User: A cysteine in a surface loop, with a glycine beside it, marks this site on a bacterial CENP-V/GFA domain-containing protein.

The target is: MSESSIHGGCLCGAVTFEVEPPFKLMAHCHCSRCRKGTGTGHATNLAVDAGQLRWLSGEEAITRYELPTAKSFGKWFCSHCGCPVPRLRRGGKIMIVPAGSLDTAPPMSPTDHIFWGSRAPWGCASGGLPTHDEYPASW

The starting nanobody is: DVQLVESGGGVVQPGGSLRLSCVASGYTFSTVNHGWYRQAPGKEREKVAHISKLGVTLYADSAKGRFTISRDESKNTVYLQMNSLRPEDTAAYYCRALDTRASKEYWGQGTLVTVSS

Co-folded model of the target and the binder:
């Protein structure tokens, strides 16, 4: 009982959600799709089981784009304000939560940089974290 | 302490109208999302309407065209205007506040709406 659910939402508040513990996986992704999808040097995401995420409002206001040429990449966003919201990976088991969409800090920090070779040359990245060409083997 | 106090419920004939009010206190009204839910006897609580902190409104299919959610920040009040009421709208109506920055969800005590001839 020491961990609590945390809330998040889009900028305009139409789409809101809750993520239940546990919080096990948080990483910086430098792949070109994440850079395009965020407009920044990298995405920072949590990965949780799909059952840990509950929509509190506005699930019907989510626009879902799935990149046809990718194994599992999409952009789910609020149709009113365009903000990224949690998306379900292909396979239906894992929800990817944009860390910036959380309104309360998760009780963890990012542990890894993934797809490091695709990083923006102008990007600023936290030092001291392991870097990986793709995913850590231990995932 | 957060409080949400609903009022405006009552008994009305089919085709009639009611305006529900929800007066909020204990939080900064303009930074919180609000909604109306209802629960009929023997049924699960269901969404009726949502109004976001920036004024975006969303409605359940059963409410579209008949109900209007609105708010008045100067009075810390959320409204539900219910028109063209039907017997199936009979339920307890609950005000909901979603303060995602505090990771809190608050509910009022409810106000009863009965639509019958």
């Amino acid at each position: 009982m020491s961990e609590s659910s945390i809330h998040g939402g889009c900028l305009c508040g139409a789409v809101t959600f809750e993520v239940e513990p546990p919080f096990k996986l948080m990483a910086h992704c430098h792949c070109s799709r994440c850079r395009k999808g965020t407009g920044t040097g990298h995405a920072t995401n949590l990965a949780v089981d799909a059952g840990q995420l509950r929509w509190l409002s506005g699930e019907e206001a989510i626009t879902r784009y799935e990149l046809p040429t990718a194994k599992s990449f999409g952009k789910w966003f609020c149709s009113h304000c365009g903000c990224p919201v949690p998306r379900l990976r292909r396979g239906g088991k894992i929800m990817i939560v944009p860390a910036g969409s959380l309104d309360t800090a998760p009780p963890m920090s990012p542990t890894d940089h993934i797809f490091w070779g695709s990083r923006a040359p102008w990007g600023c990245a936290s030092g001291g974290l392991p870097t990986h060409d793709e995913y850590p083997a231990s995932w | 302490d957060v409080q949400l106090v609903e009022s405006g419920g009552g008994v009305v004939q089919p085709g009639g109208s009611l305006r529900l009010s929800c007066v909020a206190s204990g939080y900064t009204f303009s930074t919180v999302n609000h909604g109306w839910y209802r629960q009929a006897p023997g049924k699960e609580r269901e969404k009726v309407a949502h109004i976001s902190k920036l004024g975006v409104t969303l409605y359940a299919d059963s409410a579209k065209g008949r109900f209007t959610i609105s708010r008045d920040e100067s009075k810390n009040t959320v409204y539900l205007q219910m028109n063209s009421l039907r017997p199936e709208d009979t339920a307890a109506y609950y005000c909901r506040a979603l303060d995602t920055r505090a990771s809190k969800e608050y509910w009022g005590q409810g106000t009863l709406v009965t639509v019958s001839s």

How do they meet?

Model: Both the structures and the binding effects here are computed, not measured. Numbering runs sequentially along each chain, with no antibody scheme. The binder's CDR2 covers the target's Cys12, Gly13 and Ala14, while CDR3 reaches target His7, Thr16, Leu56, Asp103 and Thr104. Each variant is compared with the baseline, the best design so far.

User: The binder's Asp99, in CDR3, grazes target His7. True or false: with histidine in place of Asp99, predicted binding falls below the baseline.

Model: True, and by a lot. No reliable bound arrangement emerges. So slight a contact doesn't explain this, though the negative charge may matter.

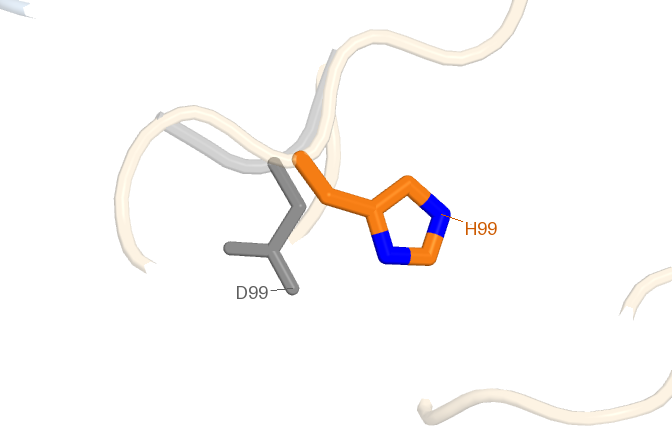
Histidine in place of Asp99, old side chain gray and new orange, with no target residue (blue in close-ups) near enough to draw. Only one of the repeated predictions is pictured each time, with dashes for its possible hydrogen bonds; only those that persist from model to model count as bonds in the text.

User: One variant has threonine in place of Ser52, phenylalanine in place of Leu54, tyrosine in place of Leu58 and threonine in place of Ser103. The three CDR2 originals cover target Cys12 through Ala14; Ser103, in CDR3, hydrogen-bonds to target His7 and Thr104. Is it predicted to bind less well?

Model: Yes, far less well, with no dependable placement. Every replacement is larger, so crowding is plausible, but none can be singled out.

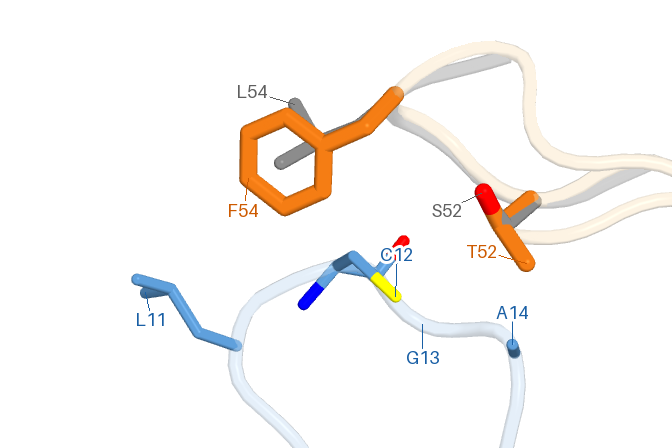
Phenylalanine in place of Leu54 and threonine in place of Ser52, overlaid on the earlier pose beside target Leu11 through Ala14.

User: Lys53 in CDR2 only brushes target Leu11 and Cys12. Good or bad for binding: tyrosine in place of Lys53?

Model: Good, by prediction, and this becomes the baseline. Tyr53 hydrogen-bonds to the target's Leu11 backbone and rests against Gly13. Glycine leaves the backbone exposed, which probably suits a flat ring.

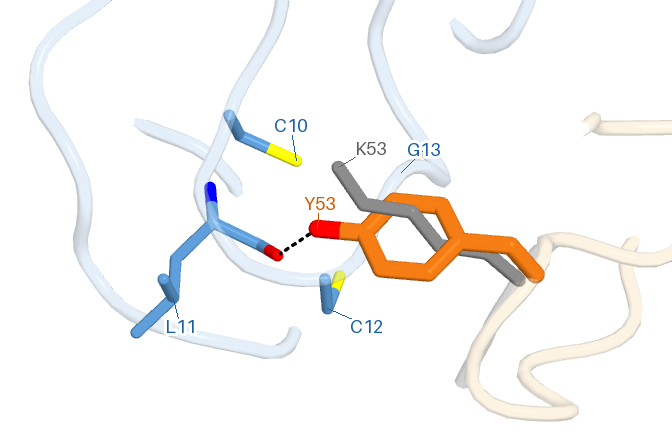
Tyrosine in place of Lys53, beside target Cys10 through Gly13.

User: The binder's Ser52 hydrogen-bonds to the target's Cys12 backbone and sits against Gly13. Any binding penalty from threonine in place of Ser52 alone?

Model: Yes, a large predicted penalty, and the complex becomes uncertain. Threonine keeps the hydroxyl, but its extra methyl probably lacks room. This could also account for the earlier combination's loss.

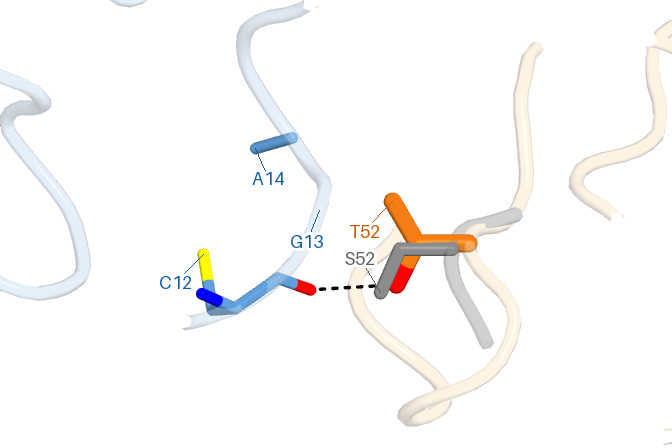
Threonine in place of Ser52, beside target Cys12, Gly13 and Ala14.

User: Asn33 in CDR1 lightly touches target Gly13 and Thr16. True or false: with phenylalanine in place of Asn33, the nanobody no longer binds as well.

Model: True, it is expected to bind much less well, and it finds no convincing position. The ring may be too bulky beside the target's loop.

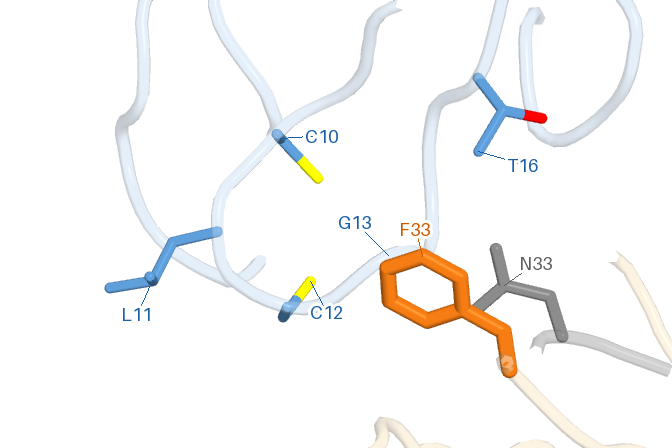
Phenylalanine in place of Asn33, near target Cys12, Gly13 and Thr16.

User: Consider valine in place of Tyr53, the binder residue now meeting target Leu11 and Gly13. Does that variant bind less well?

Model: Yes, predicted binding drops sharply, leaving no trustworthy pose. Valine has neither ring nor hydroxyl. Since lysine is tolerated here, branching close to the backbone may do additional harm.

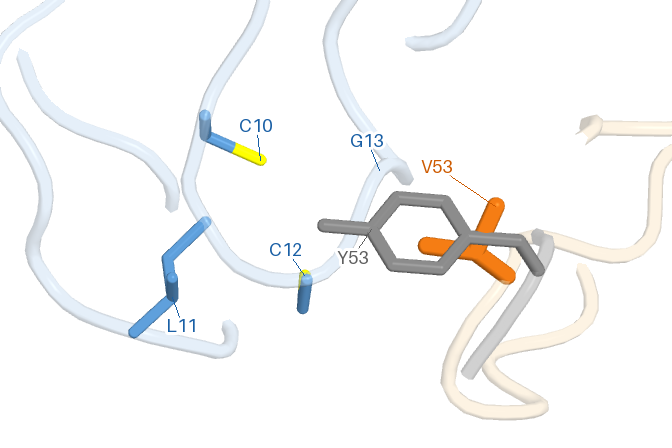
Valine in place of Tyr53, beside target Cys10 through Gly13.

User: Take arginine in place of Tyr53, alanine in place of Leu58, arginine in place of Thr100 and aspartate in place of Ser103. The CDR2 pair contacts target Leu11, Gly13 and Ala14; the CDR3 pair contacts target His7, Thr16, Asp103 and Thr104. Good or bad for binding?

Model: Very bad, as modelled, with no settled interface. Several hydrogen-bonding side chains change together, which may contribute, but the blame can't be divided.

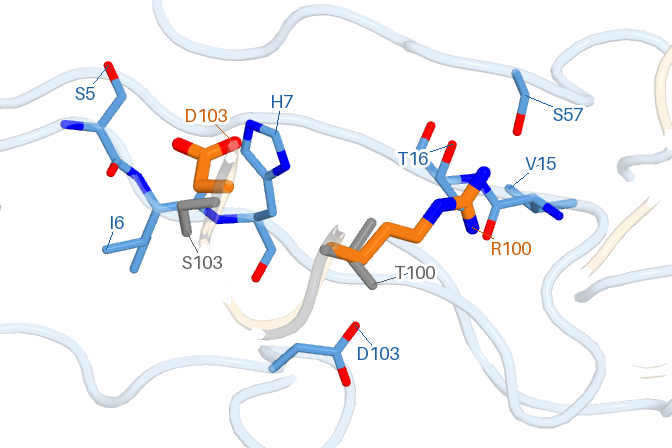
Arginine in place of Thr100 and aspartate in place of Ser103, overlaid on the earlier pose near target His7, Thr16 and Asp103.

User: The binder's Leu54 leans on target Cys12. Any penalty from isoleucine in place of Leu54?

Model: None predicted, and no bonus either, so the baseline keeps leucine. Isoleucine makes the same contact, suggesting that this spot accepts different aliphatic shapes.

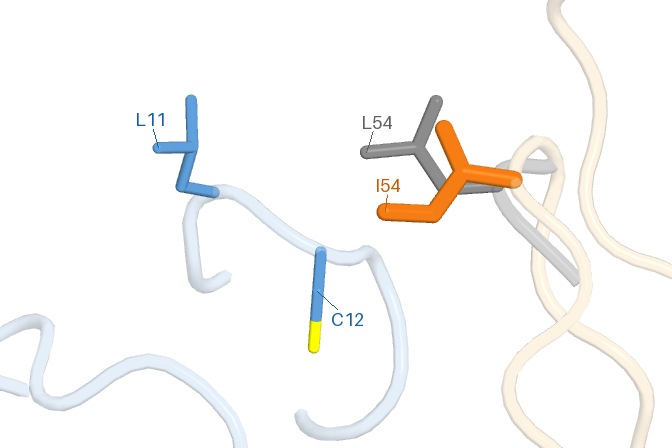
Isoleucine in place of Leu54, beside target Leu11 and Cys12.

User: The binder's Leu58 covers target Ala14. Does a variant with only alanine in place of Leu58 bind less well?

Model: Yes, far less well in the prediction, which cannot place it reliably. Alanine is probably too short to maintain that hydrophobic contact. This mutation could by itself explain the loss in the combination containing it.

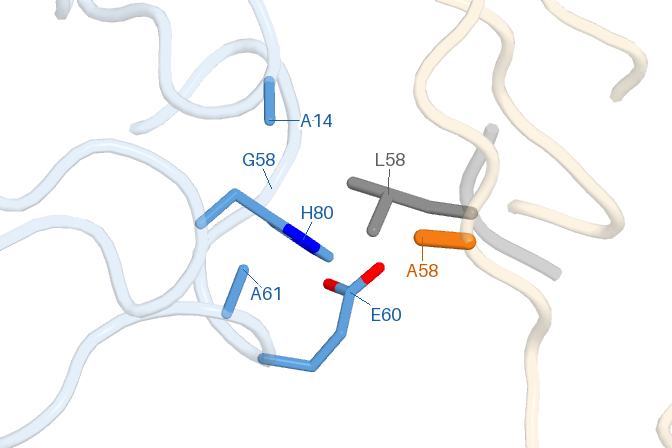
Alanine in place of Leu58, near target Ala14, Glu60 and His80.

User: Now take valine in place of Leu54, asparagine in place of Gly55, valine in place of Lys104 and tyrosine in place of Glu105. In CDR2, Leu54 touches target Cys12 and Gly55 has no lasting contact. In CDR3, Lys104 skims target His7 and Glu105 skims target Arg54. Good or bad?

Model: Good for predicted binding, and all four join Tyr53 in the baseline. Tyr105 lies against target His7 and hydrogen-bonds to Arg54, while contacts at the other three positions stay as they are. The new ring is the likeliest contributor, though no variant isolates it.

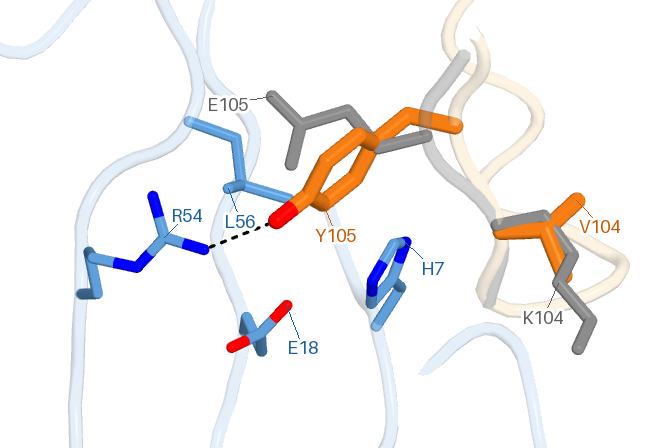
Tyrosine in place of Glu105 and valine in place of Lys104, near target His7, Arg54 and Leu56.

User: Arg96 in CDR3 hydrogen-bonds to the target's Leu56 backbone. Any penalty from tyrosine in place of Arg96?

Model: Yes, a heavy computed penalty. Tyr96 makes no stable contact. Binder Asn33 gains packing against target Gly13, but the salt bridge from framework Lys47 to target Glu60 disappears, as do Thr100's packing against target Asp103 and Ser103's bond to the target's His7 backbone. Arginine, a long hydrogen-bond donor, may hold the wider interface in register.

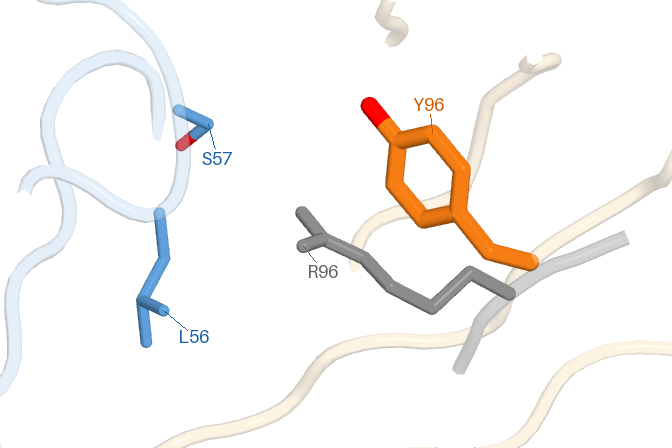
Tyrosine in place of Arg96, beside target Leu56 and Ser57.

User: Back to the binder's Ser52, bonded to the target's Cys12 backbone. True or false: aspartate in place of Ser52 weakens binding.

Model: True, the expected loss is large, and no clear docking remains. Aspartate cannot donate serine's hydrogen bond and, like threonine, is probably too big.

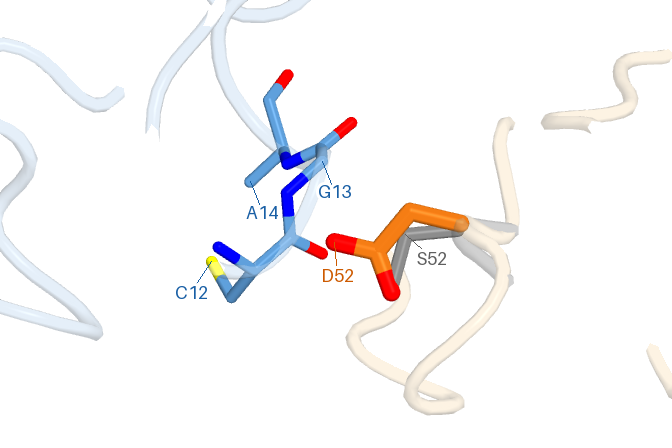
Aspartate in place of Ser52, overlaid on the earlier pose beside target Cys12 through Ala14.

User: Another variant has methionine in place of Leu58, lysine in place of Leu98, tyrosine in place of Thr100 and asparagine in place of Ser103. The leucines touch target Ala14, Thr16 and Leu56; the other two touch target Ile6, His7, Thr16, Asp103 and Thr104. Does it bind less well?

Model: Yes, much less well by prediction, with no credible complex. Burying a charge or enlarging small polar residues could be responsible, but the effects can't be separated.

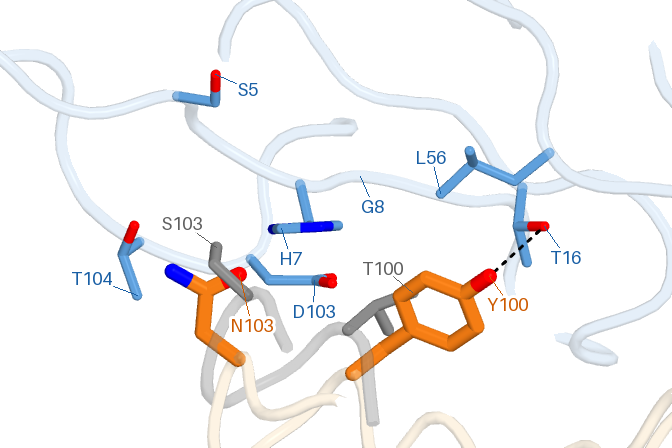
Tyrosine in place of Thr100 and asparagine in place of Ser103, near target His7, Thr16, Asp103 and Thr104.

User: The binder's Asp99 still just grazes target His7. Good or bad for binding: glutamate in place of Asp99?

Model: Good, as computed, and it enters the baseline. Glu99 itself hardly reaches target Asp103. Elsewhere, binder Asn33 meets target Gly13, Val104's backbone hydrogen-bonds to target His7, and Tyr105 reaches target Leu56. The Lys47 salt bridge goes, along with Thr100's packing against target His7 and Thr16. Unlike histidine, glutamate keeps the negative charge, and its extra length may let CDR3 resettle.

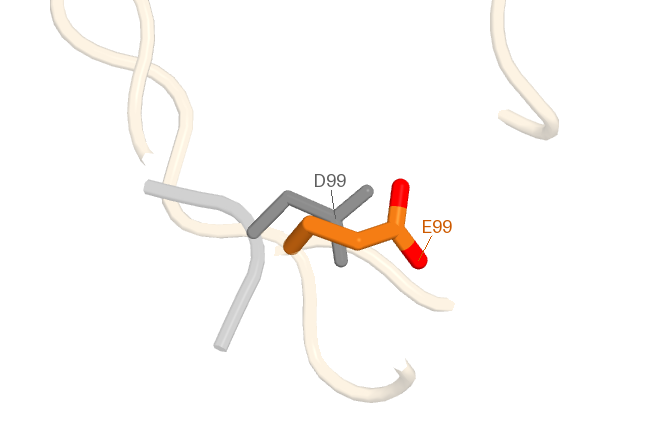
Glutamate in place of Asp99, with no target residue near enough to draw.

User: The binder's Asn33 now rests on target Gly13. Any penalty from aspartate in place of Asn33?

Model: Yes, a severe predicted penalty, with no well-defined pose. Size barely changes, and phenylalanine also fares poorly, so the neutral amide itself may matter.

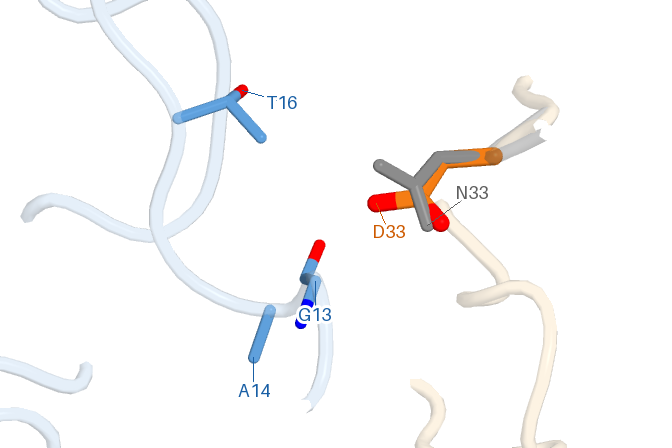
Aspartate in place of Asn33, overlaid on the earlier pose near target Gly13, Ala14 and Thr16.

User: Which design comes out best overall?

Model: The one carrying Tyr53, Val54, Asn55, Glu99, Val104 and Tyr105. It is predicted to bind far better than the start, with a confidently modelled interface.

Its sequence is: DVQLVESGGGVVQPGGSLRLSCVASGYTFSTVNHGWYRQAPGKEREKVAHISYVNVTLYADSAKGRFTISRDESKNTVYLQMNSLRPEDTAAYYCRALETRASVYYWGQGTLVTVSS

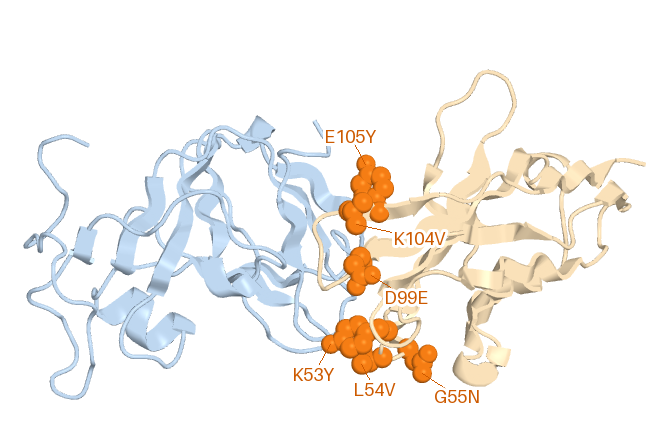
The whole final complex, target pale blue and binder pale orange, with side chains that differ from the start as orange spheres.

User: What does this target want from a binder?

Model: The predictions favor hydrogen bonds to its exposed backbone, surrounded by snug packing. Along the target's Leu11 to Ala14 loop, binder His50, a small Ser52 and an aromatic Tyr53 supply those bonds. A neutral Asn33 sits alongside, with aliphatic residues at binder positions 54, 56 and 58. Position 54 tolerates some variety, while 58 seems to need leucine's reach.

At target Leu56, the favored design bonds to the backbone through Arg96 and framework Tyr37 and Lys47, and packs with Leu98 and Tyr105. At target His7, it uses a small polar Ser103, the Val104 backbone and the Tyr105 ring. Binder position 99 does best with an acid, preferably glutamate.

In the binder, the predictions argue against enlarging Ser52, shortening Leu58, or putting phenylalanine or aspartate at 33, valine at 53, tyrosine at 96 or histidine at 99.